# Minibinder variants against an Azospirillum head decoration protein

A valine stood out in the modelled site on the target, a head decoration protein from Azospirillum: three side chains of the starting minibinder gathered around it, and one also hydrogen-bonded to its backbone. All structures and effects on binding were computed, not measured.

Target sequence: MTPASFSSQTSQPLPSLIAGDFPRVTRLVTIASGAGVLPAGAVLGRIAAGGKFTLSAAASSDGSEAVRAVLAEPVDASLSDVVAVVYLSGEFNAGELTFGAGHSAASAADALRDLSIFL

Starting binder, 65 residues: SRRRREIKAMLLDLAEIFRHDEPFQYFAAKLINGQEKKAEKYIPYEKNPEIRRLMKEILKEMKAA

Predicted starting complex, target first:
């Protein structure tokens, strides 16, 4: 069965997040404690010190201001680190992504495309 | 426990090997987070029977640790 069928059965609203068949590469990452509740489709950056991930905000200065990945499922990292699946590549519906402050589909599209993440 | 930490480290290594296998990725993430019931729900969606058997064995080891 297709990945979209799997996603529909285990998470919502994953069929609307995926826009096409470009191969999705996944990875497990640690979402940093304090990142809060994040939905599937959250656009994440990597904190240079320690390599944990959080919602990418353009005004950050710890490395996470650079967009790096798309969160594959909802997480709650309010009180603790959480290990989560992220997409490092793929085709996604821009309207289903969640951007941190200062980022948008328009402003982040080129950086994401350079990672093989297509909006 | 030490055994649980060893299983979590093994899950991270296996997730790198199986990085194109989405059911395994979700299974591993949930199990590392201590969410055994949620992890178990992904096992039926694994299409590769050898990987599915491995997932069952890992879950059994984590529950026993």
């Amino acid at each position: 069965m297709t990945p979209a069928s799997f996603s529909s059965q285990t998470s919502q609203p994953l069929p609307s997040l995926i826009a096409g068949d470009f191969p999705r590469v996944t990875r497990l990452v640690t979402i940093a404690s304090g990142a809060g509740v994040l939905p599937a489709g959250a656009v994440l950056g990597r904190i240079a010190a320690g390599g944990k991930f959080t919602l990418s905000a353009a005004a950050s200065s710890d490395g996470s201001e650079a967009v790096r990945a798309v969160l594959a499922e909802p997480v709650d990292a309010s009180l603790s680190d959480v290990v989560a699946v992220v997409y490092l590549s793929g085709e996604f519906n821009a309207g289903e992504l969640t951007f941190g402050a200062g980022h948008s589909a328009a402003s982040a599209a080129d950086a994401l495309r350079d990672l093989s993440i297509f909006l | 426990s030490r055994r649980r930490r060893e299983i979590k480290a093994m899950l991270l290594d296996l997730a790198e090997i199986f990085r194109h296998d989405e059911p395994f990725q979700y299974f591993a993430a949930k199990l590392i987070n201590g969410q055994e019931k949620k992890a178990e729900k992904y096992i039926p969606y694994e299409k590769n029977p050898e990987i599915r058997r491995l997932m069952k064995e890992i879950l059994k080891e984590m529950k026993a640790a």

That valine, Val83, lay in the target's strands, as did Thr26, Arg27, Leu28, Val85 and Tyr87, while loops supplied Pro23, Arg24, Val25, Ala72 and Glu73. Each step edited the baseline, meaning the best design up to that point, and was compared with it.

## p.Ala15Ile

Ala15, in the binder's first helix, rested against the target's Leu28. With isoleucine in its place, the design ranked far lower. The model could not place this variant with confidence, so its contacts were unknown. A branched side chain may have been too bulky for a space that suited a methyl group.

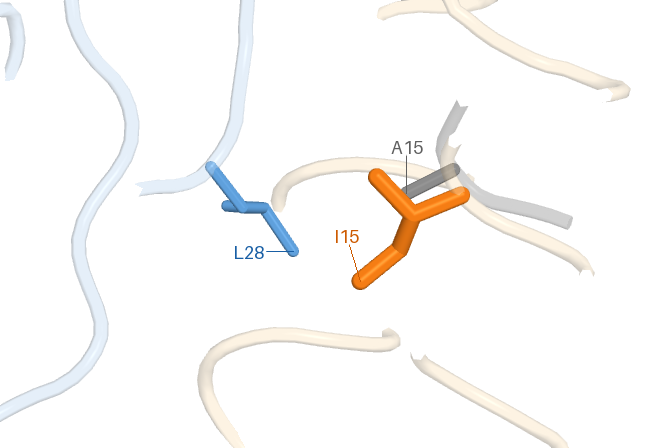
The p.Ala15Ile edit, with the old side chain in gray, the new one in orange and the target's Leu28 in blue. Each close-up shows one of several predicted models, with close polar atoms joined by dashes; the text counts only contacts that most of the models share.

## p.Ala15Trp

The same alanine beside target Leu28 was changed to tryptophan. By the model, this variant was far less likely to bind, and no reliable complex emerged. Both replacements were hydrophobic, like the leucine they faced, which suggested that the difficulty was size.

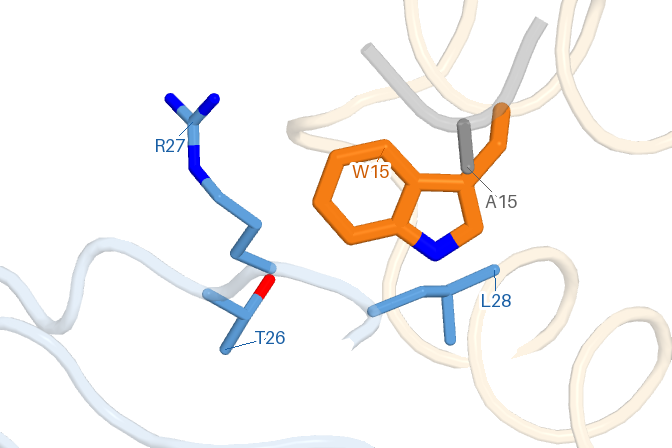
The p.Ala15Trp edit beside target Thr26, Arg27 and Leu28.

## p.Tyr45Arg

Arginine replaced Tyr45 in the binder's third helix, where the tyrosine had touched target Phe6 and Thr10 and hydrogen-bonded to Gln9. The ranking hardly moved, and the baseline stayed. Arg45 only grazed target Gln12, and binder Tyr42 lost contact with Thr10. These contacts near the target's N-terminus therefore seemed to contribute little.

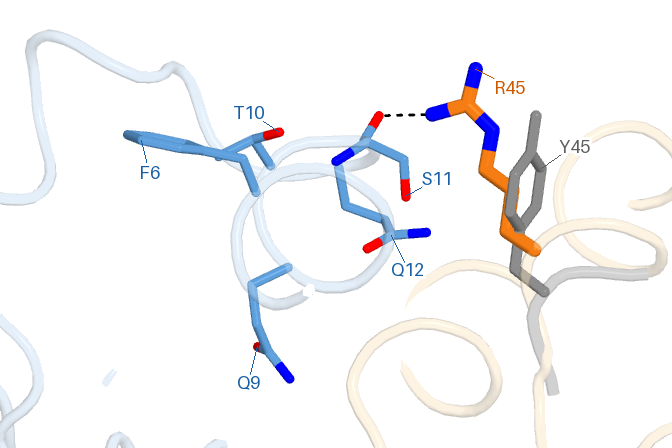
The p.Tyr45Arg edit with target Phe6, Gln9, Thr10 and Gln12.

## p.Tyr26Ala and p.Ala28Ile

Two residues of the binder's second helix changed together. Tyr26, which lay across target Phe6, Ala72, Glu73 and Val85, became alanine, and Ala28, which just reached target Leu28, became isoleucine. The pair ranked lower.

Ala26 kept only faint contact with Glu73 and Val85, while binder Ile28 and Gln25 settled against Leu28. Binder Arg19 lost its backbone-to-backbone hydrogen bond with target Thr26, and the third helix left target Thr10. Removing the broad ring plausibly cost more than isoleucine returned, although neither edit was tested alone.

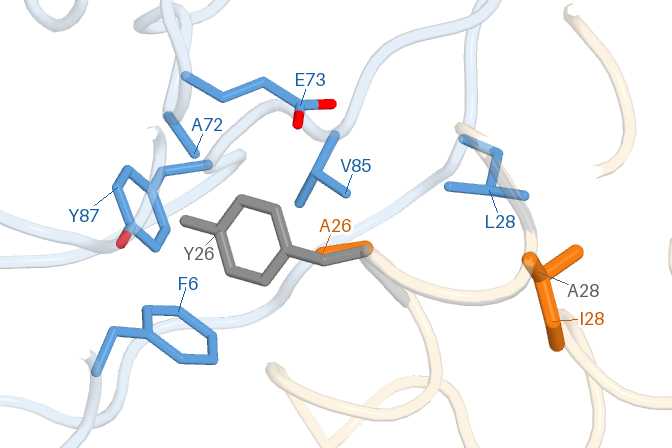
The p.Tyr26Ala and p.Ala28Ile edits among target Phe6, Leu28, Ala72, Glu73 and Val85.

## p.Asn33Phe

Asn33, in the binder's second helix, touched target Val83 and hydrogen-bonded to its backbone. Exchanging it for phenylalanine made binding far less likely, by the model. No dependable placement was found. An amide can pair with exposed backbone groups on a strand, whereas a phenyl ring offers no equivalent bond and needs more room, so either difference could have mattered.

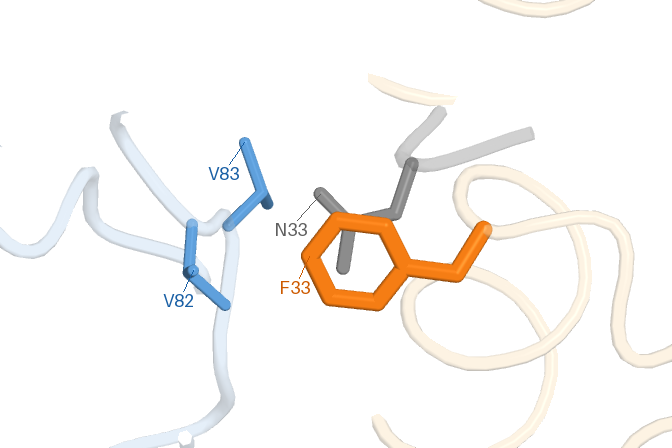
The p.Asn33Phe edit next to target Val82 and Val83.

## p.Tyr45Gln

This step put glutamine in place of binder Tyr45, the partner of target Phe6, Gln9 and Thr10. The design ranked about level with the baseline, and the edit was not kept.

Gln45 formed hydrogen bonds with target Gln9, Thr10 and Ser11. Binder Pro23 also gained contact with Ser11, while binder Tyr26 lost target Ala72. The new bonds brought no evident benefit, perhaps because exposed polar groups were already well served by water.

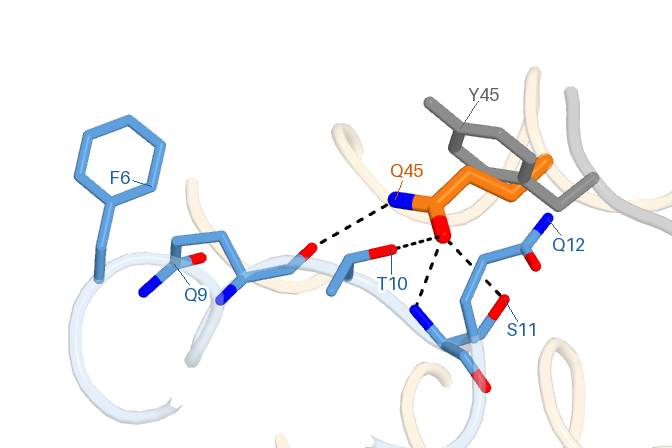
The p.Tyr45Gln edit with target Phe6, Gln9, Thr10 and Ser11.

## p.Asn33Leu

Binder Asn33, with its hydrogen bond to the backbone of target Val83, was next changed to leucine. This design ranked far below the baseline, and its position on the target was uncertain. Leucine is much closer to asparagine in size than phenylalanine is, so the missing amide looked like the common cause.

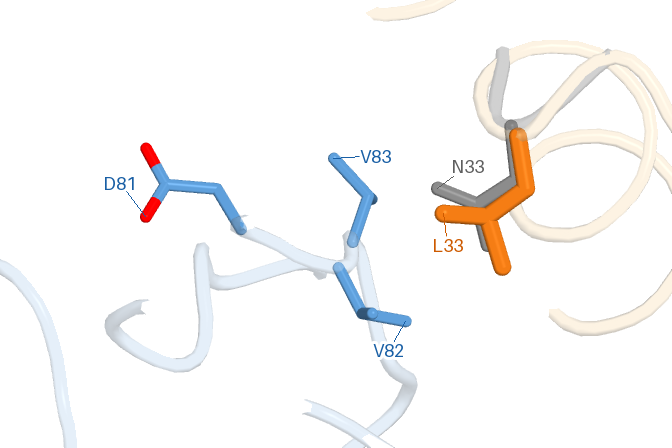
The p.Asn33Leu variant laid onto the earlier design's pose, near target Asp81, Val82 and Val83.

## p.His20Tyr

His20, in the loop between the binder's first two helices, only brushed target Arg24 and Val25. With tyrosine there, the design ranked higher and became the baseline.

Tyr20 lay firmly against both residues, although binder Tyr42 and Tyr45 lost contact with target Thr10. The larger ring probably covered more of the target loop, where valine and the aliphatic stem of arginine offer nonpolar surface.

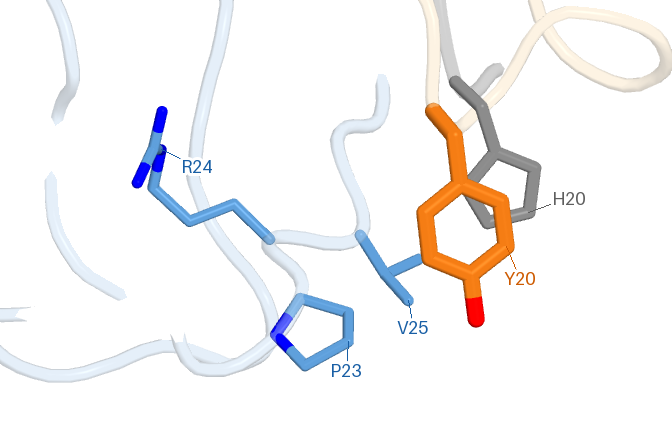
The p.His20Tyr edit beside target Pro23, Arg24 and Val25.

## p.Ile32Asn

On the baseline now carrying Tyr20, asparagine replaced Ile32, a second-helix residue that leaned on target Val83. The model judged the variant far less likely to bind. Asn32 still met Val83, but binder Tyr26 lost a hydrogen bond it made to target Tyr87 in the baseline. Pressing an amide against valine probably stripped away water without supplying a polar partner.

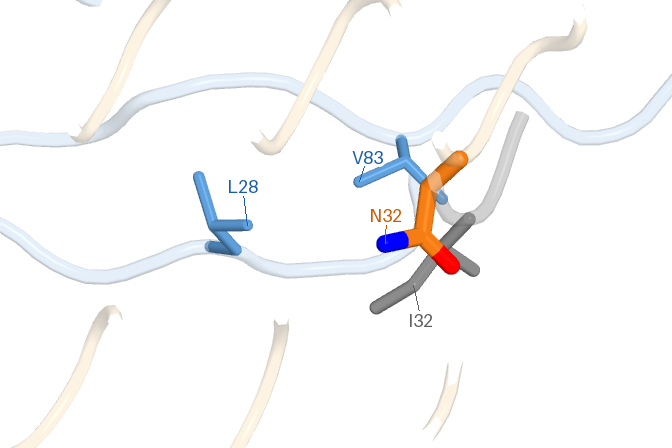
The p.Ile32Asn edit with target Leu28 and Val83.

## p.Ile32Trp

Tryptophan was then tried in place of binder Ile32, opposite target Val83. It ranked far lower. Trp32 still touched the valine, so the contacts did not explain the drop. Together with the asparagine result, this hinted that the position needed a compact shape as well as a nonpolar surface.

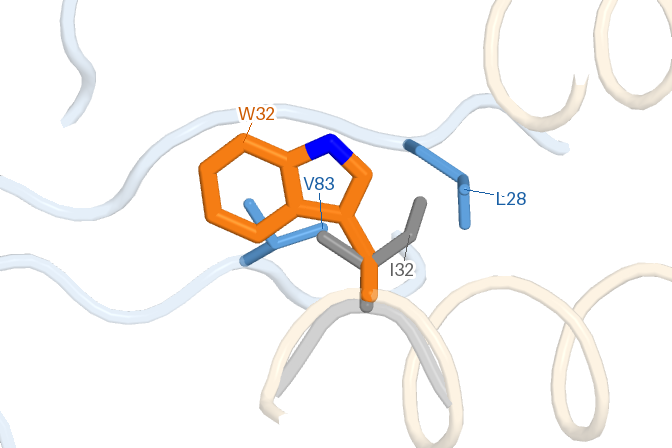
The p.Ile32Trp edit with target Leu28 and Val83.

## p.Tyr26Leu

In this baseline, binder Tyr26 covered target Ala72, Glu73 and Val85 and hydrogen-bonded to Tyr87. A change to leucine left the design less likely to bind, by the model.

Leu26 touched target Phe6, Glu73 and Val85, while binder Gln25 reached target Leu28 and binder Ala29 reached target Ala84. These gains apparently did not replace the flat ring and its hydroxyl, a reading consistent with the earlier alanine variant.

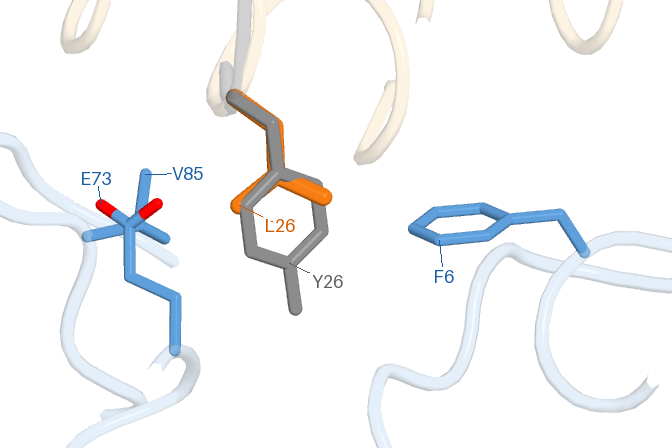
The p.Tyr26Leu edit near target Phe6, Glu73 and Val85, with the old binder laid onto the new pose.

## p.Glu22Phe

Glu22, early in the binder's second helix, formed a salt bridge with target Arg24, touched Thr26 and Tyr87, and hydrogen-bonded to the latter. Phenylalanine at this position ranked far lower.

Phe22 retained only Thr26. Nearby, binder Tyr20 lost Arg24, binder Gln25 lost Thr26, and binder Tyr26 lost its bond to Tyr87. The carboxylate seemed to organize a polar network that an uncharged ring could not maintain.

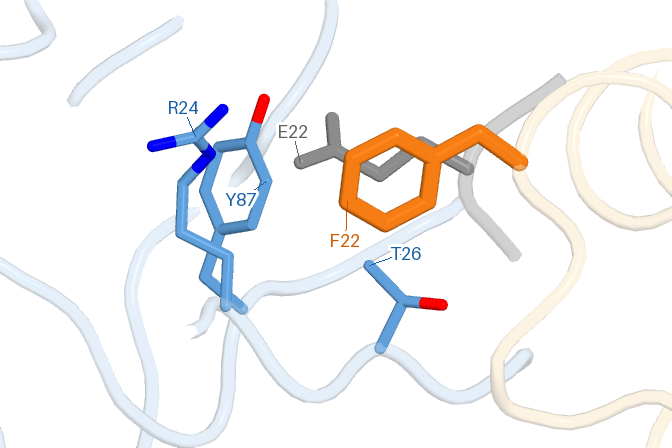
The p.Glu22Phe edit among target Arg24, Thr26 and Tyr87.

## p.Ala28Met and p.Ala29Gly

In the binder's second helix, Ala28, at the fringe of target Leu28, became methionine, and Ala29, seated on target Val83, became glycine. By the model, binding was less likely.

Met28 merely skimmed Leu28, and Gly29 scarcely reached Leu28 or Val83. Binder Tyr26 lost its bond to target Tyr87, while binder Tyr42 regained target Thr10. Glycine may have left a gap and loosened the helix, but its effect could not be separated from methionine's.

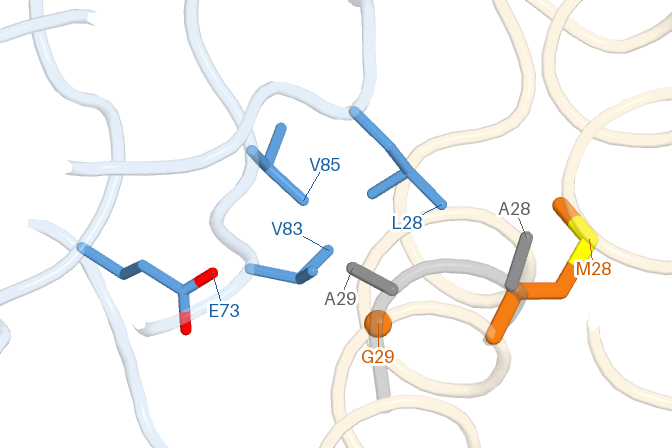
The p.Ala28Met and p.Ala29Gly edits with target Leu28, Glu73, Val83 and Val85.

## p.Ala29Tyr

Here binder Ala29 changed alone, trading its methyl group against target Val83 for a tyrosine side chain. The variant fell far down the ranking and yielded no trustworthy arrangement of the two chains. The helix probably ran too close to the target's strand to admit a ring.

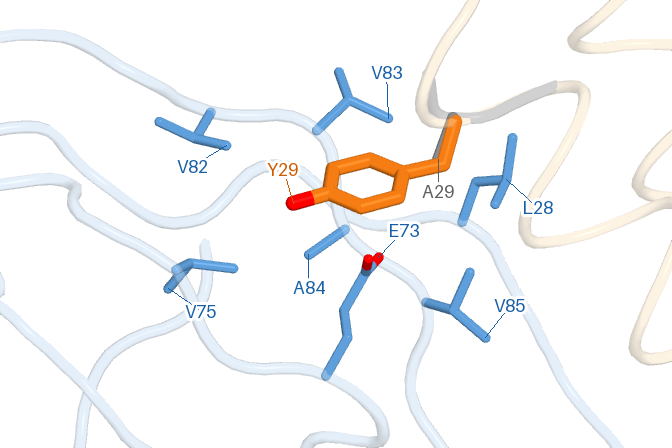
The p.Ala29Tyr variant laid onto the earlier design's pose, among target Leu28, Glu73, Val83, Ala84 and Val85.

## p.Ala29Leu and p.Asn33Met

Two binder residues touching target Val83 were edited: Ala29 to leucine, and Asn33, which also bonded to its backbone, to methionine. The result was far less likely to bind, by the model, and its docking was unresolved. Crowding at position 29 and loss of the amide at position 33 both fitted earlier results, and either might have sufficed.

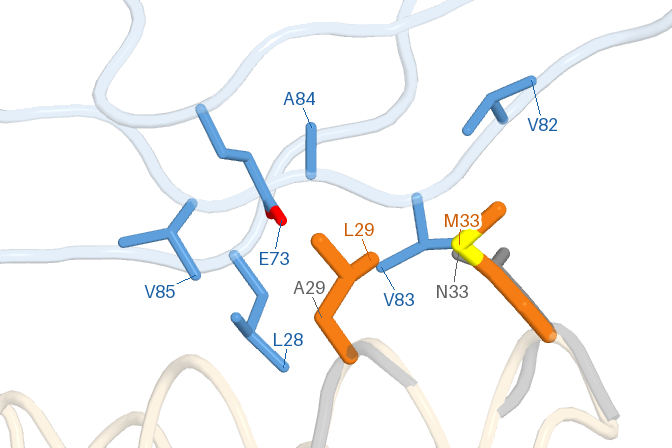
The variant with p.Ala29Leu and p.Asn33Met laid onto the earlier design's pose, near target Leu28, Val82, Val83 and Val85.

## p.Gln25Phe

Phenylalanine replaced Gln25, which extended from the binder's second helix to target Thr26 and Val85. The design ranked far lower. Phe25 kept both contacts, but binder Arg19 lost its backbone hydrogen bonds to Thr26. The rigid ring may have wedged the binder's loop away from the strand, so that the damage appeared at a neighbor.

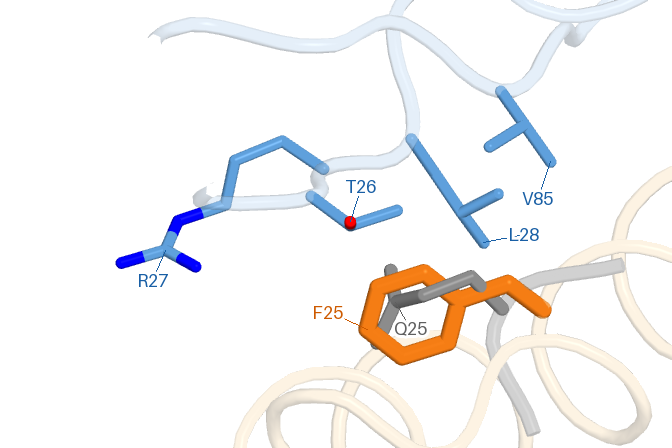
The p.Gln25Phe edit beside target Thr26, Arg27, Leu28 and Val85.

## p.Pro23Glu and p.Lys30Arg

Binder Pro23, which had no consistent target contact in this baseline, became glutamate. Further along the second helix, Lys30, salt-bridged to target Glu73, became arginine. The model rated this design more likely to bind, and both edits were carried forward.

Glu23 touched target Thr10 and Ser11 and hydrogen-bonded to the serine, while Arg30 preserved the salt bridge. Binder Tyr45 also met Ser11, though binder Tyr26 lost target Ala72 and its bond to Tyr87. The gain could have come from the new polar contacts, from arginine's broader charged group, or from both.

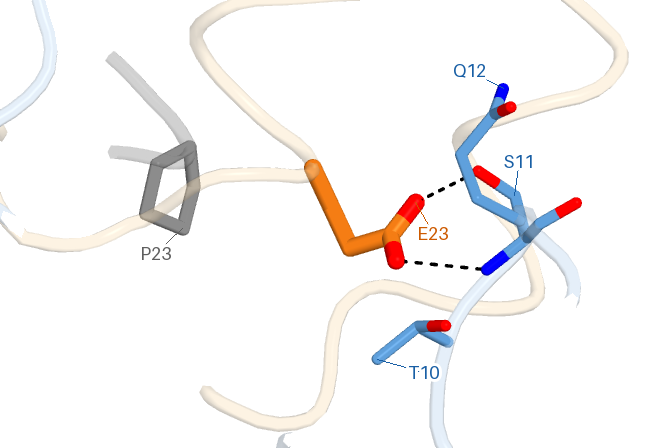
The p.Pro23Glu edit with target Thr10, Ser11 and Gln12.

## p.Tyr20Ile

The binder's loop residue Tyr20, by now spread over target Pro23, Arg24 and Val25, was changed to isoleucine. A far lower ranking followed. Ile20 made only glancing contact with target Arg24 and Thr26, and binder Glu23 and Tyr45 no longer rested on target Ser11. Since histidine had also made only light contact, this loop seemed to reward the reach of a large, flat ring.

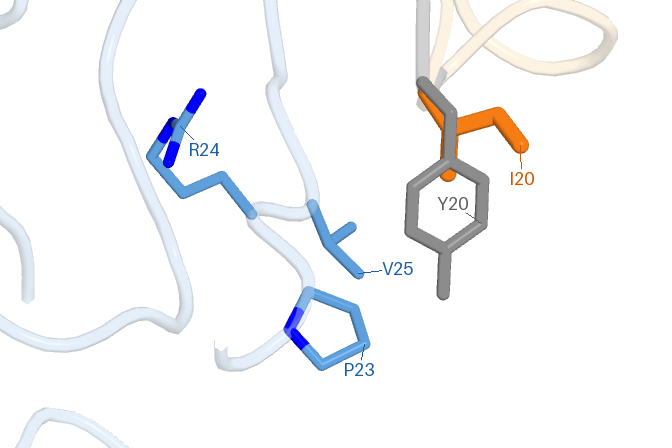
The p.Tyr20Ile edit beside target Pro23, Arg24 and Val25.

## p.Leu12Tyr

Leu12, in the binder's first helix, lay against target Leu28 and was replaced with tyrosine. The variant ranked higher, and the edit was kept.

Tyr12 touched the same leucine. Elsewhere, binder Tyr26 regained target Ala72, and binder Glu23 ceased to rest on target Ser11. The ring may have covered Leu28 more fully, but the contacts offered no clear explanation.

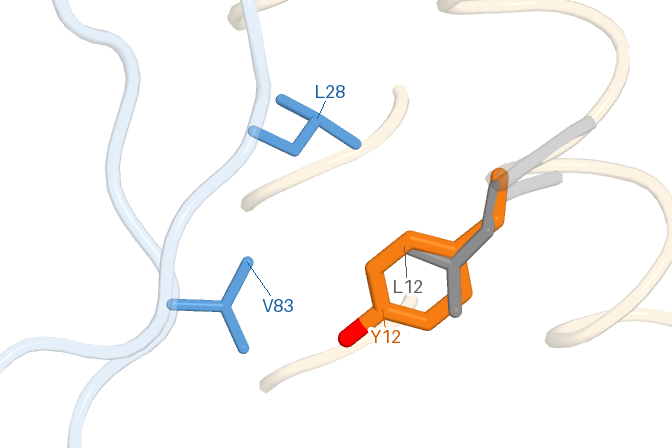
The p.Leu12Tyr edit with target Leu28 and Val83.

## The resulting design

The best design carried p.Leu12Tyr, p.His20Tyr, p.Pro23Glu and p.Lys30Arg. It ranked far higher than the start, and its interface was predicted with confidence.

Final sequence: SRRRREIKAMLYDLAEIFRYDEEFQYFAARLINGQEKKAEKYIPYEKNPEIRRLMKEILKEMKAA

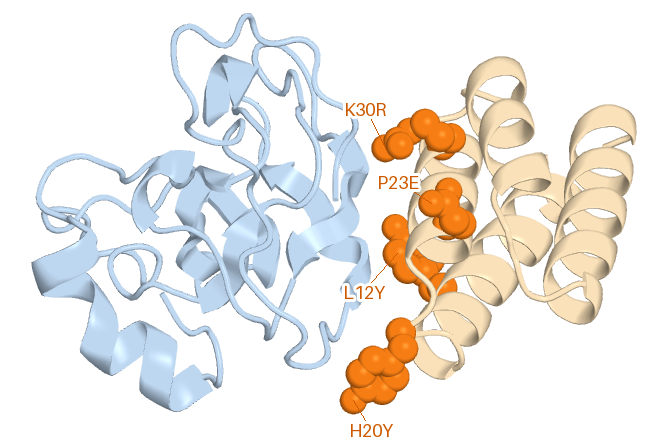
The whole final complex, with the target in pale blue, the binder in pale orange and side chains that differ from the start as orange spheres.

## What the predictions favored

Around target Leu28 and Val83, the predictions favored a close nonpolar fit: alanines at binder positions 15 and 29, isoleucine at 32 and tyrosine at 12. Tyrosine was also preferred at binder position 20, over the target's Pro23 to Val25 loop, and at 26, over target Ala72, Glu73 and Val85.

The favored polar contacts joined binder Asn33 to the backbone of target Val83, and the backbone of binder Arg19 to target Thr26, with binder Gln25 alongside. Binder Glu16, Glu22 and Arg30 formed salt bridges with target Arg27, Arg24 and Glu73, respectively, though only Glu22 was edited alone.

The predictions disfavored added bulk at binder positions 15, 25, 29 and 32, a polar amide at 32, nonpolar replacements at 22 and 33, and loss of the rings at 20 and 26. Edits at position 45 made little difference, and the target's N-terminal stretch was not among the final design's firm contacts.